Student: The binder covers a surface where strands, a loop and helices meet on a cyclic diguanosine monophosphate-binding protein from Gammaproteobacteria.

The target sequence is: MTKDQKRAFTRIFFDAETIVSQGNNDCIVQLVDISLRGILIEMLPEQKLAGNTPVEVCIHLGGDLQICMTASIANTRDNRVGLACDFIDVESMTHLRRLVELNTGDTALLERELHLLT

The starting minibinder, 75 residues long, is: SYSPRMRKIFRIIKGIIELLDKGKVEIEDAVITAKAMRKNLTEEEKEDVQDFLEEEMEETGLVEIIDLLKYLLVN

Here is the predicted structure of the unmutated complex.
Amino acid sequence: MTKDQKRAFTRIFFDAETIVSQGNNDCIVQLVDISLRGILIEMLPEQKLAGNTPVEVCIHLGGDLQICMTASIANTRDNRVGLACDFIDVESMTHLRRLVELNTGDTALLERELHLLT
Amino acid sequence: SYSPRMRKIFRIIKGIIELLDKGKVEIEDAVITAKAMRKNLTEEEKEDVQDFLEEEMEETGLVEIIDLLKYLLVN
Repeated sequence: MTKDQKRAFTRIFFDAETIVSQGNNDCIVQLVDISLRGILIEMLPEQKLAGNTPVEVCIHLGGDLQICMTASIANTRDNRVGLACDFIDVESMTHLRRLVELNTGDTALLERELHLLT
Repeated sequence: SYSPRMRKIFRIIKGIIELLDKGKVEIEDAVITAKAMRKNLTEEEKEDVQDFLEEEMEETGLVEIIDLLKYLLVN
């Protein structure tokens, strides 16, 4: 990953507004990490998600760009929640692949992520 | 009628069909999206998807796109 790519990636994560929803429970959370299999978020201590209910996730990347998916809670540790992607539309998948590419910075890791999905 | 989950599944499939037909999405992204969905479909849901795709074929005539999605989602 070049210095320009790393700077762009850092800005995307700090600027992205990530909203998770279950029914009427909407939470703005911090995006911590992302892959083709799901995301890692950090929640405030007062924010809660039900463990056995689907989680709707939308990551707003600025302008009209967004990544939305239906996810399940895979792991919870302290204030961090791992959300496994269950369903995603093709427009969001296109953006997710681009974002994962920026996040890894290592071609071998990106190729491994794509291989596991296919 | 259909559950919220099935309605989301059908909405995603319609999106793939529409964007492939308009040339607005790369085929590789459509393939990856469909394979990701298939991993989470139950056998009952695969049957519902097959019925849905047959209806879409009759309504749209998009035989090549729909045959691809049958292969990716049902098999």

How do they fit together?

Tutor: Every structure and binding outcome here comes from computation, with nothing measured. The binder's first helix lays R5, I9 and I12 against target F87, while I16 meets target V90. On its second helix, I32 rests on target M93 and R97, and D29 hydrogen-bonds to target T94 and forms a salt bridge with R97. Each round edits the incumbent, the best design so far.

Student: What do A36G and K39T do in the binder's second helix?

Tutor: The pair scores below the start and is dropped. G36, like the alanine, only grazes target D86, and T39 gains a faint touch on target L117. Other contacts shift, and binder K8 loses its hydrogen bond to target T70. Glycine may loosen the helix, but neither edit is tested alone.

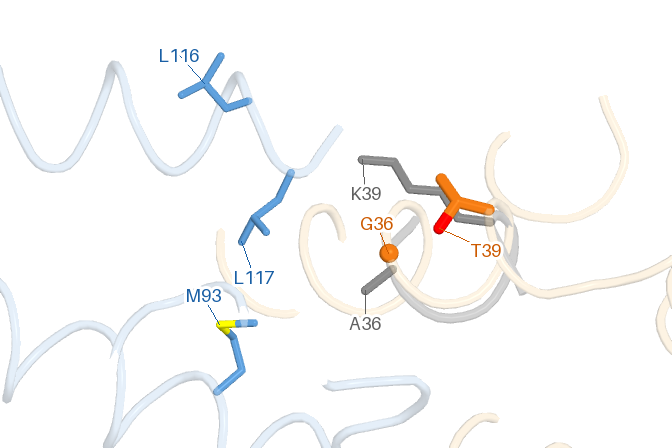
A36G and K39T near target M93, L116 and L117, with old side chains gray, new ones orange and target residues blue. In every panel, a dashed line is a polar contact in that particular model; some don't hold up in repeat predictions, and the text doesn't count them.

Student: And L41F, in a binder loop?

Tutor: The predicted effect is negative. Leucine brushes target F87, whereas the phenylalanine variant cannot be placed reliably. Perhaps the ring fits this loop poorly.

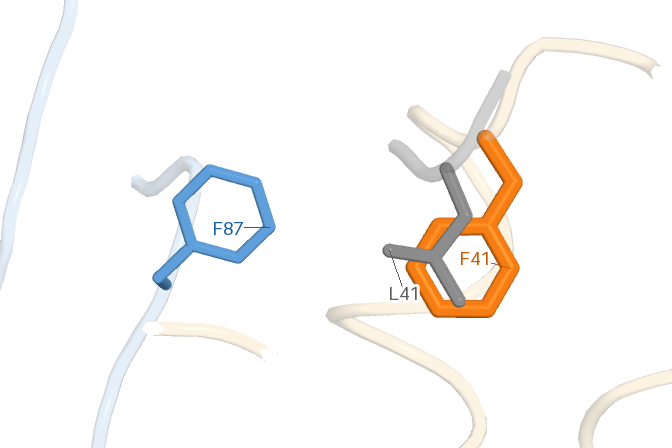
L41F beside target F87.

Student: What about D67N with K70L?

Tutor: The score is essentially unchanged, so the start remains the incumbent. Both sit on the binder's fourth helix, without lasting target contact before or after.

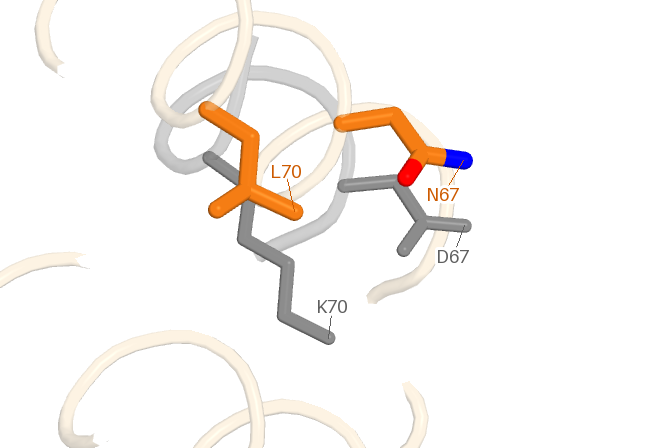
D67N and K70L, with no target residue near enough to draw.

Student: How does I12H fare in the first helix?

Tutor: It scores far below the incumbent. Isoleucine lies against target F87, I88 and D89, and with histidine no dependable arrangement emerges. A polar ring probably suits this largely nonpolar contact badly.

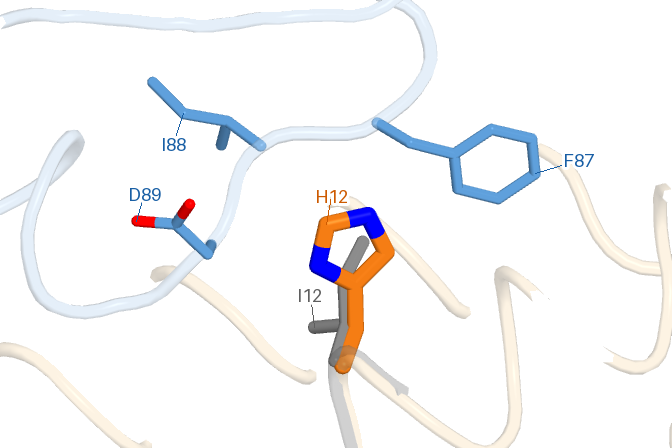
I12H with target F87, I88 and D89.

Student: And I12R?

Tutor: It is predicted to bind far more weakly, and its placement is uncertain. A long, charged side chain seems a poor substitute for compact hydrocarbon against target F87 and I88.

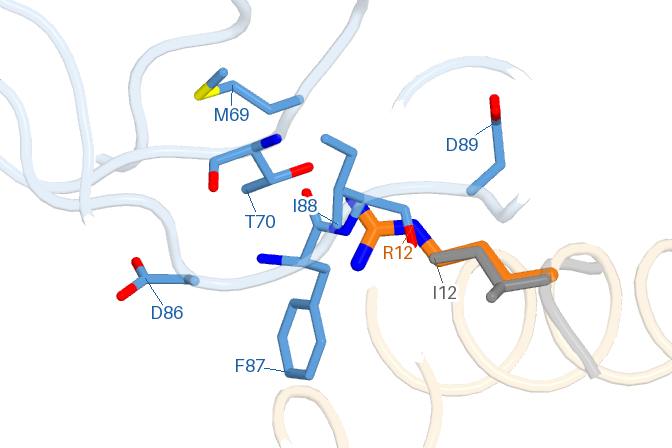
I12R near target T70, F87, I88 and D89.

Student: What happens with L19N and E28I?

Tutor: They score above the start and make the new incumbent. In the first helix, L19 leans on target E91, while N19 leans on target V90. In the second, I28 keeps the glutamate's light touch on target R97 and also brushes target L114. Elsewhere, binder E26 gains a salt bridge to target R97, and binder I32 trades target R97 for L114. Either edit could be responsible.

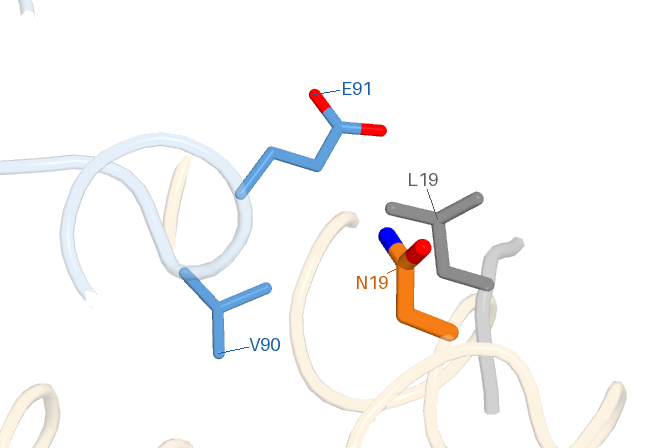
L19N beside target V90 and E91.

Student: What does A30M do in the second helix?

Tutor: It is far inferior by the score. Both side chains merely skim target V90, so the contacts don't explain the drop.

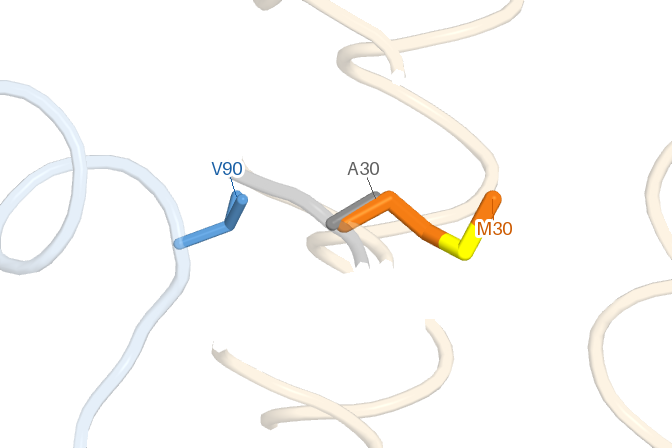
A30M near target V90.

Student: And N19G?

Tutor: It scores about level, so N19 stays. Glycine gives up the contact with target V90, while binder E26 picks up a salt bridge to target R98. The asparagine side chain therefore looks dispensable.

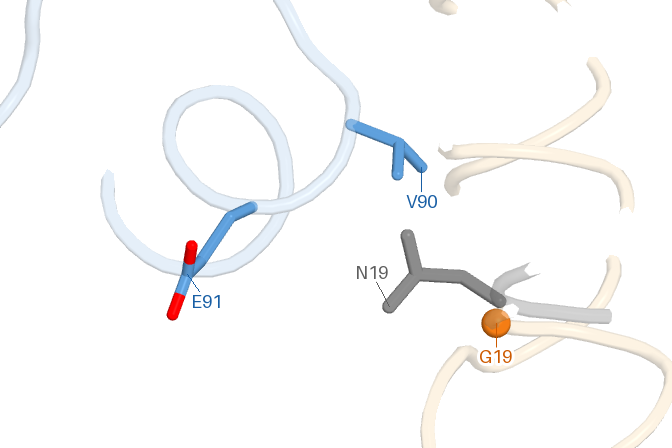
N19G with target V90 and E91.

Student: How about I32L?

Tutor: It is predicted to bind more tightly and is carried forward. Isoleucine contacts target M93 and L114; leucine contacts target L36, M93 and R97. Binder T33 also reaches target D89, though contacts with target L117 and T118 go. The two side chains are the same size, so moving the branch outward probably improves the fit.

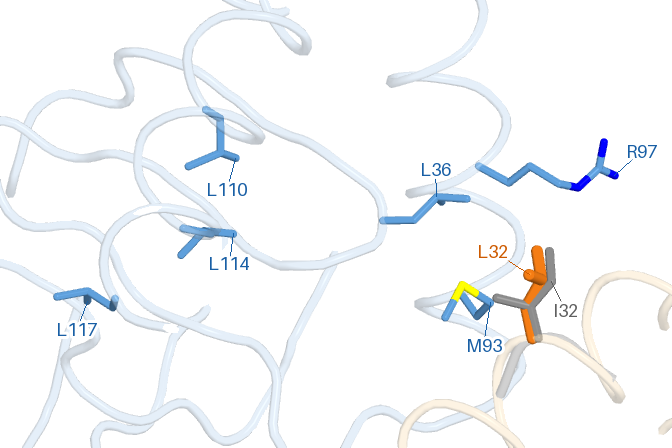
I32L among target L36, M93, R97 and L114.

Student: What comes of R5M with I12W?

Tutor: The predicted effect is strongly negative. Both original residues press on target F87, and the variant has no trustworthy placement. Tryptophan may be too bulky, although the edit to R5 could contribute.

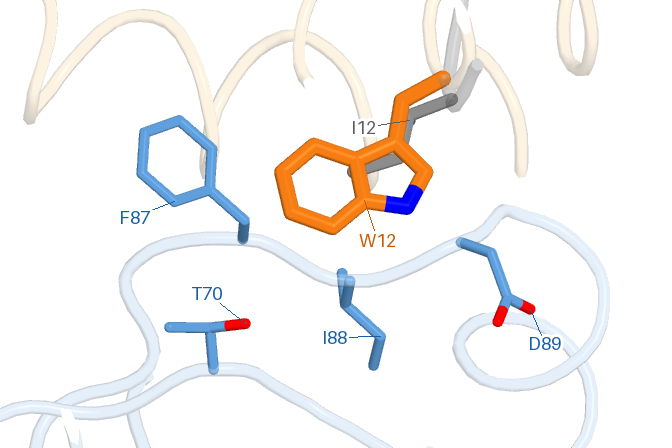
I12W near target T70, F87, I88 and D89.

Student: And G15L, in the first helix?

Tutor: It scores far below the incumbent. Glycine only just reaches target V90, and with leucine the docking becomes uncertain. There may be no room for a large side chain.

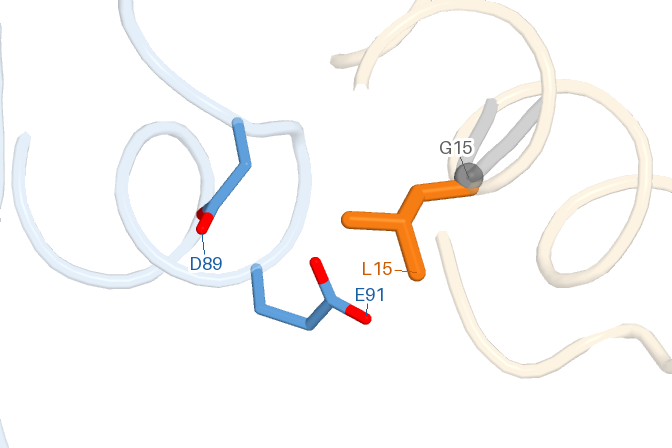
G15L beside target D89 and E91.

Student: What about I28D together with L32I?

Tutor: That pair is inferior by the score. I28 rests on target R97, which D28 hardly reaches despite its opposite charge. Restoring I32 loses target L36, and the salt bridge from binder E26 to target R97 disappears too. This fits the earlier preference for leucine without separating the two edits.

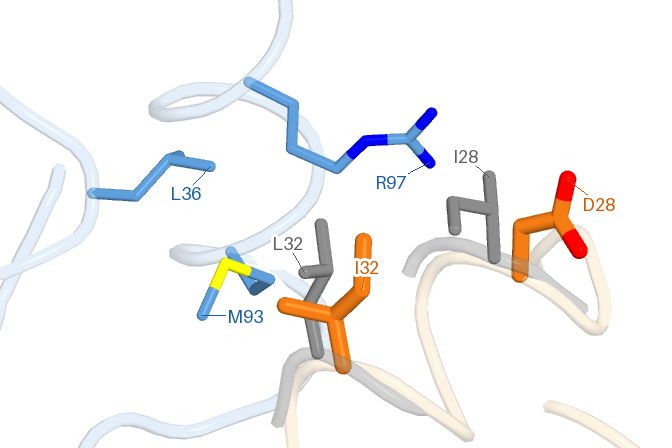
I28D and L32I with target L36, M93 and R97.

Student: How does D29N do?

Tutor: It is predicted to bind much more weakly. Aspartate engages target T94 and R97, whereas the asparagine variant finds no settled position. The shapes are similar, which suggests that the negative charge matters.

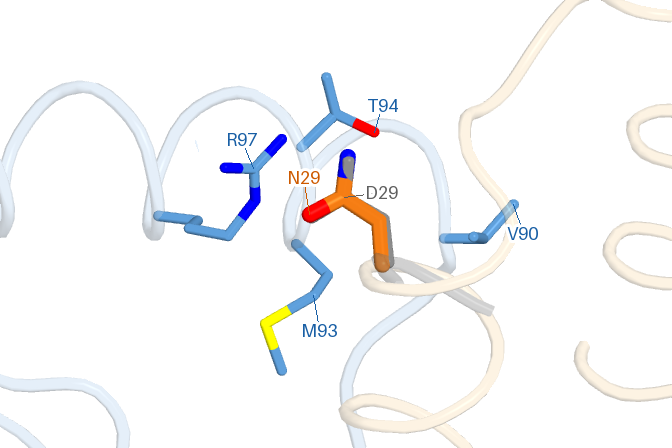
D29N near target M93, T94 and R97.

Student: And N19V with V25E?

Tutor: Together they score far below the incumbent. In the incumbent, N19 touches target V90 and hydrogen-bonds to target E91, and loop residue V25 also covers V90. The variant's contacts are unresolved. Putting a charge against nonpolar V90 is a plausible cost, but neither edit is isolated.

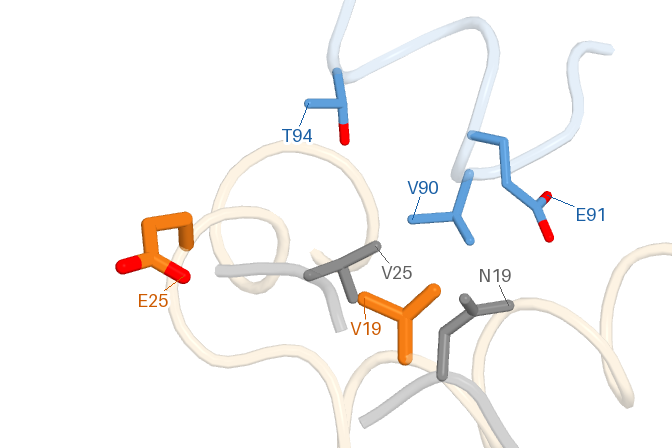
N19V and V25E with target V90, E91 and T94.

Student: What does T33N do in the second helix?

Tutor: Its predicted effect is large and negative. Threonine nestles against target I88, D89 and V90, while asparagine yields no reliable complex. Its longer, more polar side chain may not fit there.

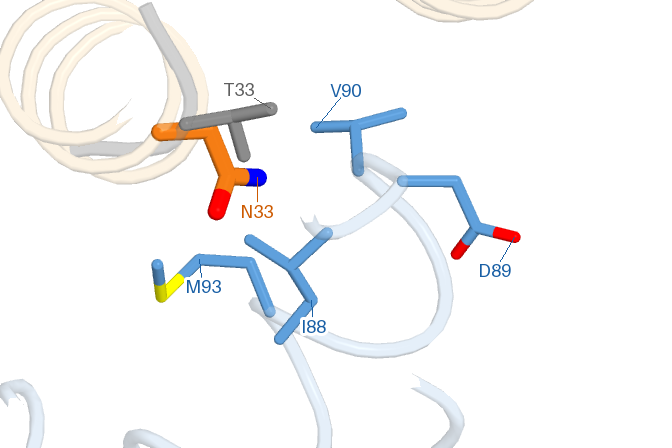
T33N beside target I88, D89, V90 and M93.

Student: And A36I?

Tutor: It is superior by the score and becomes the incumbent. Alanine scarcely reaches target D86 and I88, whereas isoleucine sits against target C85, D86 and L117. Filling that space with hydrocarbon apparently outweighs losses elsewhere, including binder L32's contact with target R97.

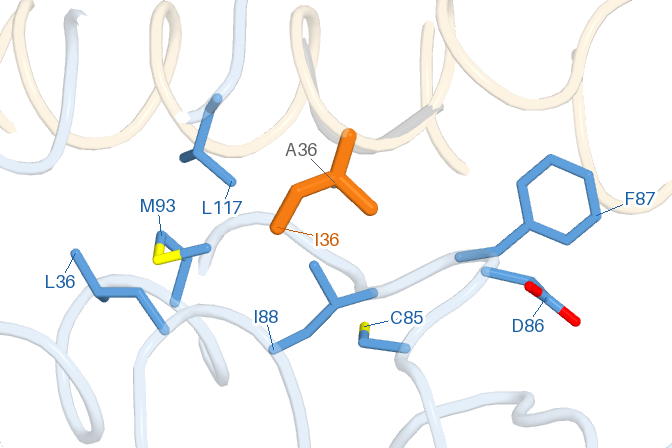
A36I among target C85, D86, I88 and L117.

Student: What about I12V?

Tutor: The predicted effect is roughly neutral, and I12 is retained. Valine touches target F87, I88 and D89 only lightly, so being compact and nonpolar seems to matter more here than the closeness of contact.

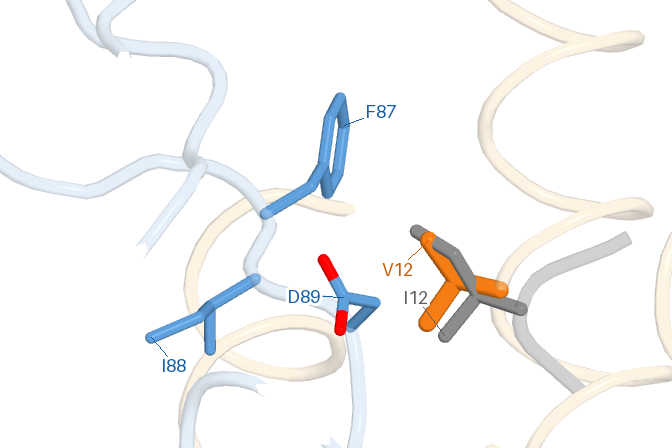
I12V with target F87, I88 and D89.

Student: How does D29W fare?

Tutor: It scores far below the incumbent, with no credible docking. Tryptophan cannot replace aspartate's salt bridge to target R97, and it may crowd target T94.

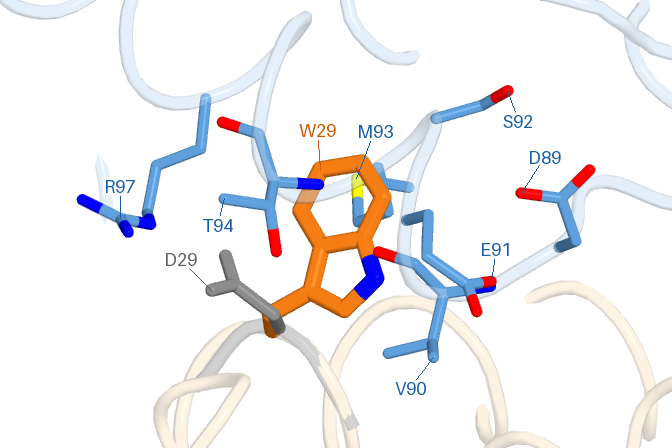
D29W near target V90, M93, T94 and R97.

Student: And N19D?

Tutor: It is predicted to bind more weakly. Contact with target V90 survives, but the hydrogen bond to target E91 gives way to two neighbouring negative charges. Since glycine is tolerated, repulsion is a likelier cause than the lost bond.

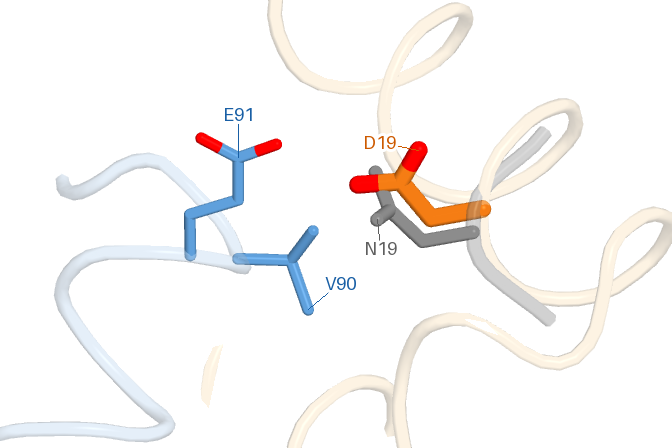
N19D beside target V90 and E91.

Student: Which design comes out best overall?

Tutor: The one carrying L19N, E28I, I32L and A36I, which scores far above the start and has a confidently predicted interface.

Its sequence is: SYSPRMRKIFRIIKGIIENLDKGKVEIIDAVLTAKIMRKNLTEEEKEDVQDFLEEEMEETGLVEIIDLLKYLLVN

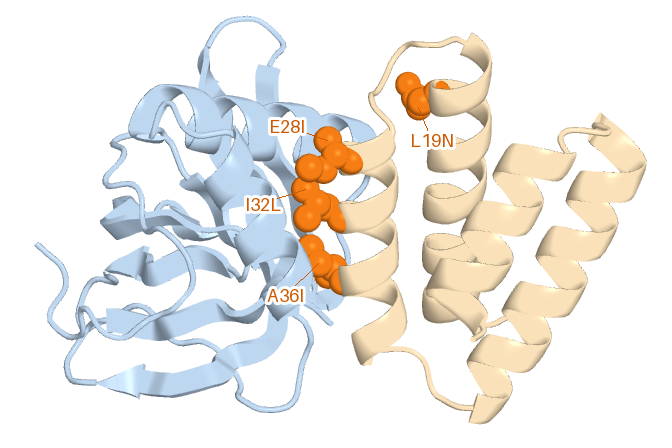
The whole final complex, with the target pale blue, the binder pale orange and side chains that differ from the start as orange spheres.

Student: So what does this target want from a binder?

Tutor: The predictions favor closely fitted nonpolar contacts around target F87, V90 and M93, next to a salt bridge with target R97. On the binder, that means isoleucine or valine at 12, leucine at 32 and isoleucine at 36, with threonine at 33 and aspartate at 29 facing target T94 and R97. They also favor keeping G15 and A30 small and leaving L41 alone. Support for R5, V25 and I28 is less direct, because each changes only in paired edits.

They disfavor polar or bulky replacements at binder position 12, asparagine at 33, loss of the charge at 29, and an acid at 19 beside target E91, where uncharged asparagine and glycine score about equally.